Point mutations in a minibinder designed against flagellin N-methylase

Target, flagellin N-methylase from Synergistales: MKEYKNKRWWKDGLYFSCLGCGRCCGGEPGYVWLDTNEIFAIANFLEMDVVDTLRSFARRVSGRISLMELENGDCVFLADGRCRIYPVRPLQCRTYPFWPSVLQSPRSWRLEGQRCPGIGQGSFYPQETIDRLLSHISAMGL

Starting minibinder, 69 residues: SQEEPEREDRISLRLAAELMDLFAQARRRGDKAIMRALIQSMKYRARQQKNPDVKAYPLELVAEMERKV

Predicted structure:
């Protein structure tokens, strides 16, 4: 297998902290994929039955389950600039911004920083931590 | 203030597909506790229904899920 020679351009680590701005929950399209554990965690957090949680907040896309989006493209849980389910947000949201697409290059990281003000500041993430977050994404099939 | 029995309690085709997808996920991981939790939630919902036509479909889904546990 050919490895991308710059796949670990983050070897000296990166900085990030969530500033609670909600910008990653809004805007244009994407899916927030949910596994069954995540649906149950959301349901429990909201004090709702799992069936009602699916009816209210999830949609089926090509055999997978995603959070719904509002008509304007925002995540269904974005309210007043904040995620309503932040403590139990899905793994995909928990690992942001350390996704393969964002980490594709130093440029993709900087571009994401134009959207997310927490990129490039706050807590230090060494290479080992970033690699572990990426492996979690891969292990979940995200 | 009308207390209409829930059309919102009805399990639509979309919702049924979602529930079966979640069940299949749990089954692939061998997570029998989650599989049973899905079954119990659907049984509970079916038992809240008095209309036999609304009750039948969730129970059919339960039977399919139970066969696969």
């Amino acid at each position: 297998m050919k490895e991308y020679k710059n796949k670990r351009w983050w070897k000296d680590g990166l900085y990030f902290s969530c500033l609670g701005c909600g910008r990653c929950c809004g805007g244009e399209p994407g899916y927030v994929w949910l596994d069954t554990n995540e649906i149950f965690a959301i349901a429990n957090f909201l004090e709702m039955d799992v069936v009602d949680t699916l009816r209210s907040f999830a949609r089926r896309v090509s055999g997978r389950i995603s959070l719904m989006e509002l008509e304007n493209g925002d995540c269904v849980f974005l309210a007043d600039g904040r995620c309503r389910i932040y403590p139990v947000r899905p793994l995909q949201c928990r690992t942001y911004p350390f996704w393969p697409s964002v980490l594709q290059s130093p440029r993709s990281w900087r571009l994401e920083g134009q959207r997310c003000p927490g990129i490039g500041q706050g807590s230090f993430y060494p290479q080992e931590t970033i690699d572990r977050l990426l492996s979690h994404i891969s292990a979940m099939g995200l | 203030s009308q207390e209409e029995p829930e059309r919102e309690d009805r399990i639509s085709l979309r919702l049924a597909a979602e529930l079966m997808d979640l069940f299949a996920q749990a089954r692939r991981r061998g997570d029998k506790a989650i599989m049973r939790a899905l079954i119990q939630s659907m049984k509970y919902r079916a038992r809240q229904q008095k209309n036999p036509d609304v009750k039948a479909y969730p129970l059919e889904l339960v039977a399919e899920m139970e066969r696969k546990v």

The site on the target comprised a hydrophobic patch (Ile39, Phe40, Val51, Leu54 and Ile65) bordered by Thr36, the acidic Asp35, Asp49 and Asp52, and the basic Arg55 and Arg60. The binder's first helix ran from target Arg55 past Arg60 to Asp35, while its second helix covered target Phe40, Asp49 and Val51. All structures, and each mutation's effect on binding, were computed rather than measured.

1. Leu15 to Ile, in the binder's first helix, outperformed the starting design in silico. Leucine had rested against target Val51, Leu54 and Arg55, whereas isoleucine touched only Arg55. Nearby, binder Glu8 traded a backbone hydrogen bond for a salt bridge to that arginine, binder Ile11 settled against it, and binder Arg14 bonded to the backbone of target Leu54. The benefit may therefore have come from how the helix sat. Ile15 was carried forward.

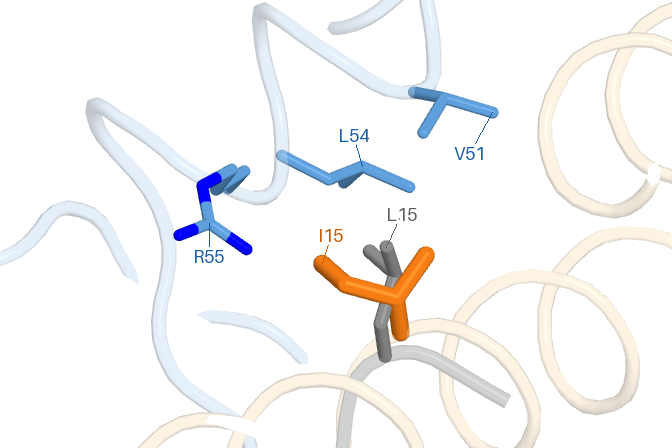
Leu15 to Ile with target Val51, Leu54 and Arg55; the old side chain is gray, the new one orange and target residues blue. Only one of the repeated predictions is pictured each time, with dashes for its possible hydrogen bonds; the text follows the consensus of the predictions, so the two can differ.

2. Ser41 to Asn, in the second helix, was predicted to destabilize the complex. Serine had only grazed target Asp49, Val50 and Val51. Asparagine reached Val51, but binder Tyr44 lost its contacts with target Asp49, Val51 and Asp52. A polar amide against valine probably offered little compensation. Ser41 was retained.

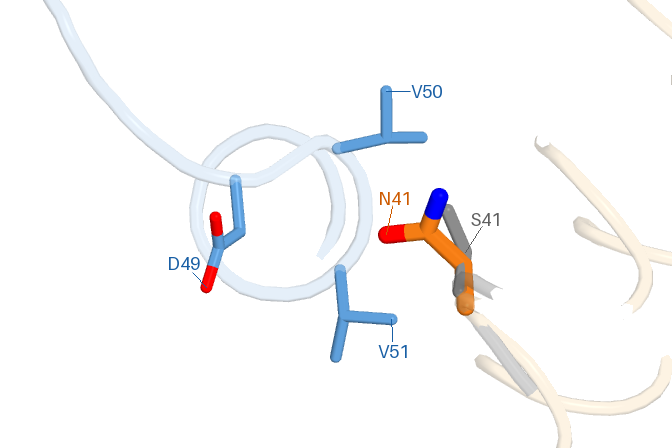
Ser41 to Asn with target Asp49, Val50 and Val51.

3. Leu22 to Phe, in the first helix, underperformed the best design so far by a wide margin in silico. Leucine had nestled among target Thr36, Ile39 and Ile65, and the mutant could not be placed reliably on the target. The rigid aromatic ring was probably too bulky for this hollow, and the mutation was dropped.

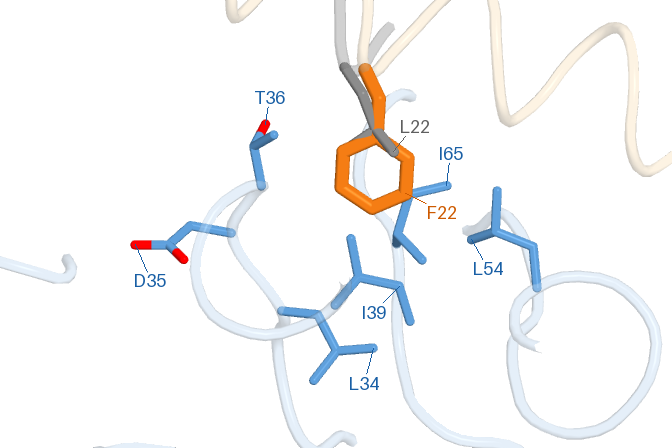
Leu22 to Phe with target Leu34, Asp35, Thr36, Ile39, Leu54 and Ile65.

4. Ile15 to Asp was expected to hurt binding. Aspartate touched target Val51 and formed a salt bridge with target Arg55, but the contacts that binder Glu8, Ile11 and Arg14 had gained alongside isoleucine disappeared. One salt bridge thus replaced another, presumably at the cost of stripping water from a carboxylate beside a nonpolar surface. Ile15 stayed.

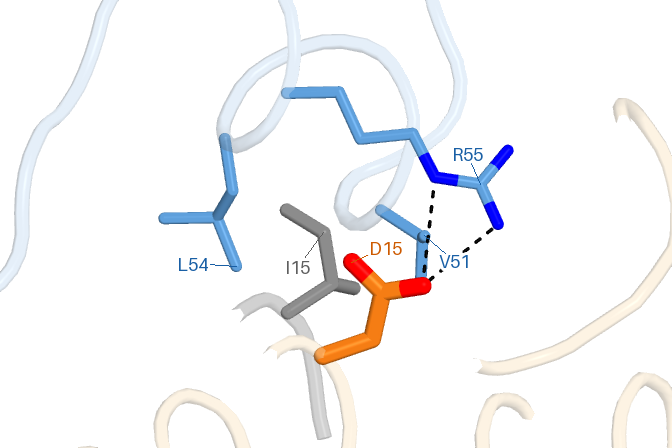
Ile15 to Asp with target Val51, Leu54 and Arg55.

5. Arg29 to Glu, late in the first helix, underperformed in silico. In the best design so far, arginine merely brushed target Asn37. Glutamate hydrogen-bonded to target Thr36 but lay close to the like charge of target Asp35, and binder Glu8 and Ile11 lost their hold on target Arg55. Repulsion plausibly outweighed the new bonds, and Arg29 was kept.

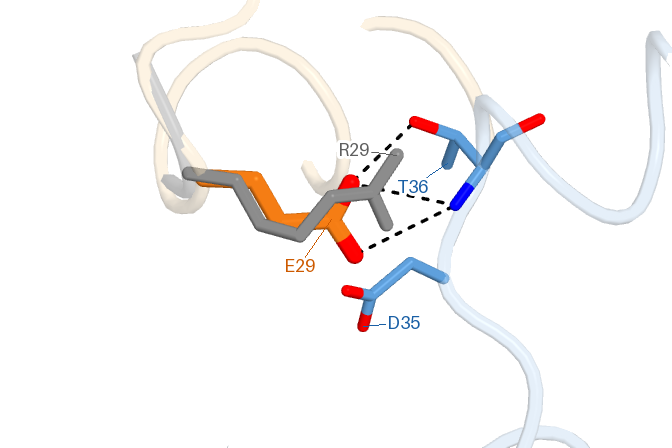
Arg29 to Glu with target Asp35 and Thr36, the old binder superposed on the new pose.

6. Glu8 to Lys, early in the first helix, was predicted to destabilize the complex. The salt bridge to target Arg55 gave way to a backbone hydrogen bond, consistent with lysine being unable to pair with another positive charge. Binder Arg45 gained salt bridges to target Asp49 and Asp52, apparently without making up the loss. The mutant was set aside.

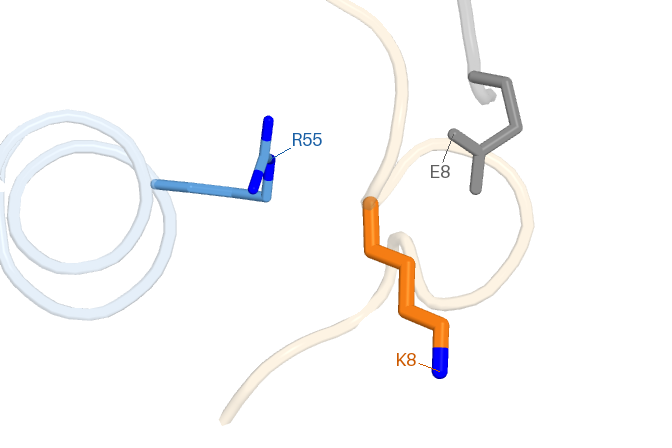
Glu8 to Lys with target Arg55, the old binder superposed on the new pose.

7. Glu8 to Gln was also expected to hurt. Glutamine, similar in size but neutral, made no persistent contact with the target, and binder Tyr44 lost its hydrogen bond to target Asp52. Together with the lysine mutant, this suggested that the negative charge facing target Arg55 was what mattered. Glu8 remained.

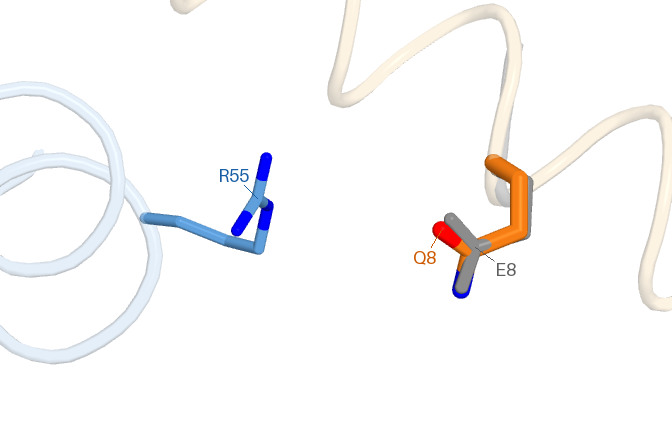
Glu8 to Gln with target Arg55.

8. Ser41 to Phe left predicted binding essentially unchanged. Unlike serine, the ring lay firmly against target Phe40, Asp49, Val50 and Val51, but binder Tyr44 lost the same contacts as in the asparagine mutant. The broader nonpolar surface may have repaid a loss that asparagine could not. The mutation was not adopted.

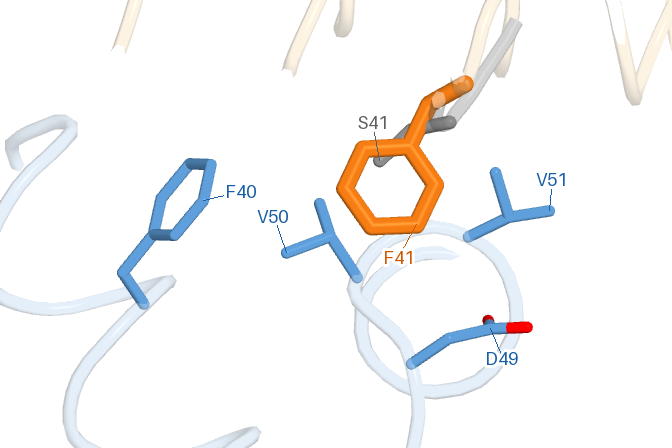
Ser41 to Phe with target Phe40, Asp49, Val50 and Val51.

9. Leu22 to Met was predicted to stabilize the complex. Methionine kept leucine's contacts with target Thr36, Ile39 and Ile65, extended to Phe40 and Leu54, and added a backbone hydrogen bond to Thr36. Its flexible, unbranched chain probably fitted the hollow well enough to outweigh the loss of binder Tyr44's contacts. Met22 joined Ile15 in the best design so far.

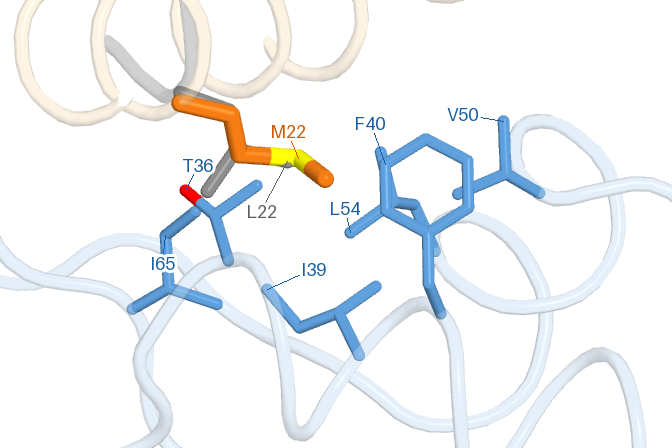
Leu22 to Met with target Thr36, Ile39, Phe40, Val50, Leu54 and Ile65.

10. Met22 to Ser underperformed severely in silico. No dependable bound arrangement emerged, so the new contacts were unknown. A short polar side chain would presumably leave empty the space that methionine had filled among target Ile39, Phe40, Leu54 and Ile65. Met22 was kept.

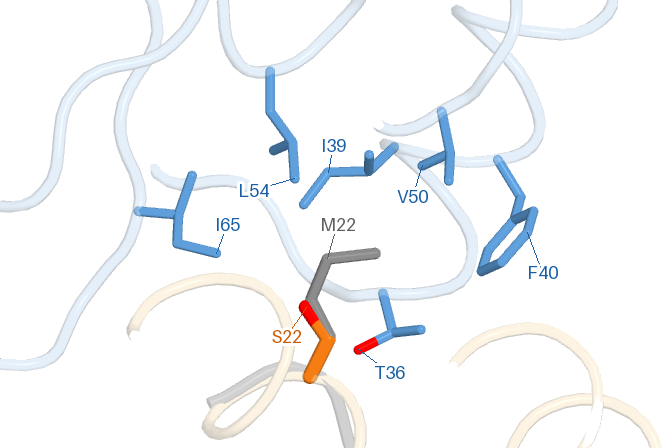
Met22 to Ser, overlaid on the earlier design's pose, with target Thr36, Ile39, Phe40, Val50, Leu54 and Ile65.

11. Arg45 to Leu, in the second helix, was expected to help substantially. In the best design so far, arginine lacked its original salt bridges and sat near the positive charge of target Arg55. Leucine instead leaned on target Val51, probably replacing repulsion with hydrophobic contact. Binder Arg14 gained a hydrogen bond to the backbone of target Arg55, and binder Gln25 one to target Asp35, although binder Glu8 lost its salt bridge. Leu45 was carried forward.

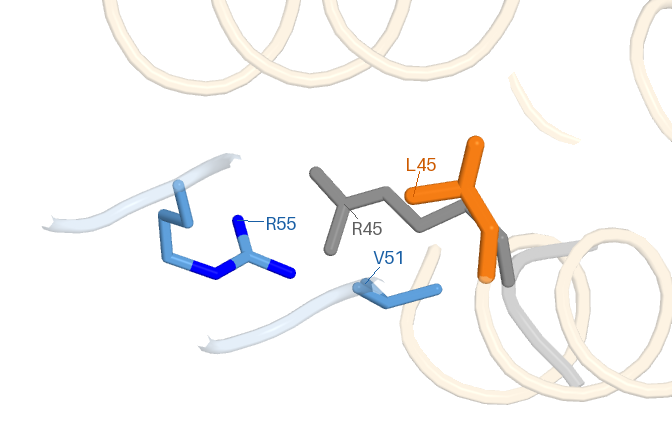
Arg45 to Leu with target Val51 and Arg55.

12. Glu18 to Ser, midway along the first helix, performed on a par with the best design so far in silico. Serine still touched target Leu54 and Ile65 but gave up glutamate's contacts with target Arg60, including a hydrogen bond to its backbone. Binder Arg14 moved against that arginine, perhaps compensating. Glu18 stayed.

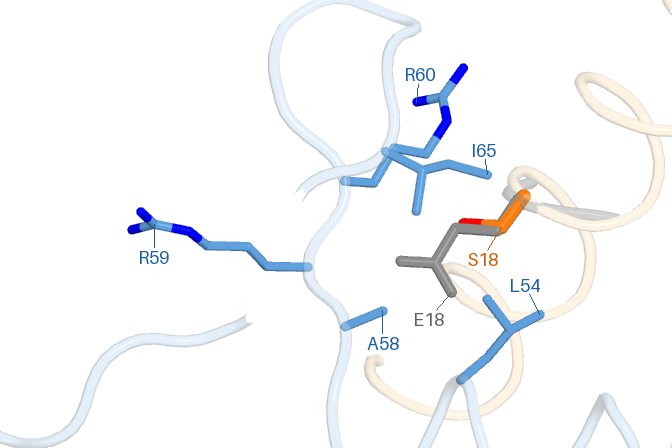
Glu18 to Ser with target Leu54, Ala58, Arg59, Arg60 and Ile65.

13. Ile11 to Val, in the first helix, was expected neither to help nor to hurt. Both side chains only skimmed target Arg55, and no other contact changed, so the missing carbon seemed dispensable. Ile11 was retained.

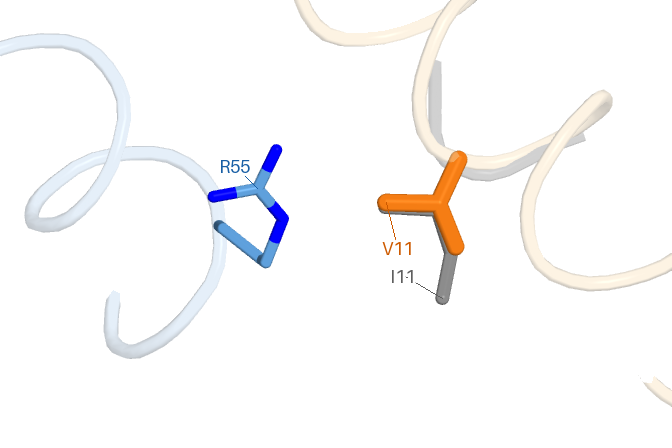
Ile11 to Val with target Arg55.

14. Tyr44 to Lys, in the second helix, had no appreciable effect on predicted stability. Like tyrosine, lysine lay along target Asp49 and Val51, and it replaced a hydrogen bond to target Asp52 with salt bridges to both aspartates. Binder Leu45 and Gln48, however, lost contacts with target Val51 and Asp52, respectively. Gains and losses appeared to cancel, and Tyr44 remained.

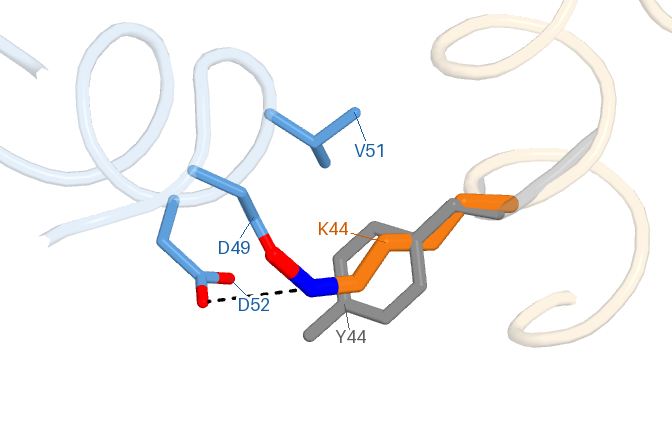
Tyr44 to Lys with target Asp49, Val51 and Asp52.

15. Glu18 to Trp underperformed in silico. The indole spread over target Leu54, Ala58, Arg59 and Arg60, but glutamate's hydrogen bond was lost, as were those from binder Arg14 to the backbone of target Leu54, Arg55 and Ala58. Because serine had been tolerated, displacement of Arg14 by the large ring was the likelier cause. The mutation was dropped.

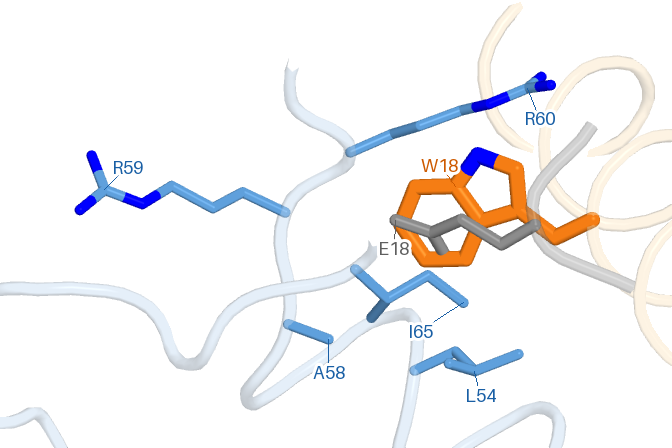
Glu18 to Trp with target Leu54, Ala58, Arg59, Arg60 and Ile65.

16. Met22 to Glu was predicted to destabilize the complex greatly, and the mutant's position on the target was uncertain. Glutamate is close to methionine in length, but would bring a charge among target Ile39, Phe40, Leu54 and Ile65, where burial without a partner is probably costly. Met22 was retained.

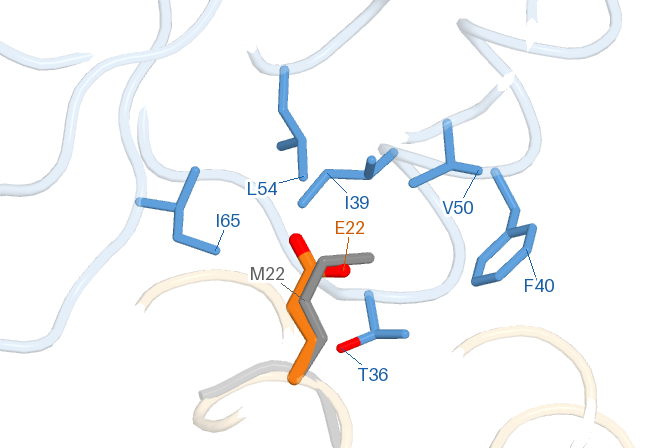
Met22 to Glu, overlaid on the earlier design's pose, with target Thr36, Ile39, Phe40, Val50, Leu54 and Ile65.

The best design overall combined Leu15 to Ile, Leu22 to Met and Arg45 to Leu, and far outperformed the starting design in silico.

Final sequence: SQEEPEREDRISLRIAAELMDMFAQARRRGDKAIMRALIQSMKYLARQQKNPDVKAYPLELVAEMERKV

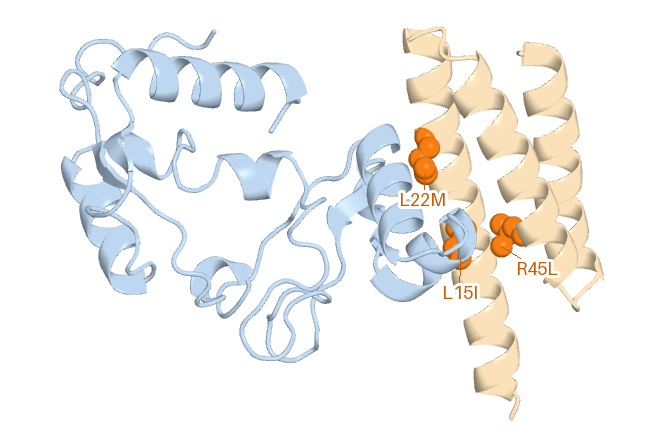
The final complex, with the target pale blue, the binder pale orange and the side chains that differ from the start as orange spheres.

The predictions favored, above all, a flexible hydrophobic side chain at binder position 22, facing target Ile39, Phe40, Leu54 and Ile65. Methionine surpassed leucine, while aromatic, small polar and acidic replacements were strongly disfavored. They also favored isoleucine over leucine or aspartate at position 15, and leucine over arginine at position 45, beside target Val51. Binder Leu19, Ile34, Ala37 and Leu38 completed the modelled hydrophobic contact but were not varied.

Around this core, the favored design bonded binder Arg14 to the target backbone and paired binder Asp21 and Arg29 with target Arg60 and Asp35. The predictions argued against positive residues at positions 8 and 45 near target Arg55, an acid at 29, tryptophan at 18 and asparagine at 41. Glutamate was preferred at position 8 when tested, although its salt bridge was absent from the final model. Valine at 11, serine at 18, phenylalanine at 41 and lysine at 44 were each tolerated without predicted gain.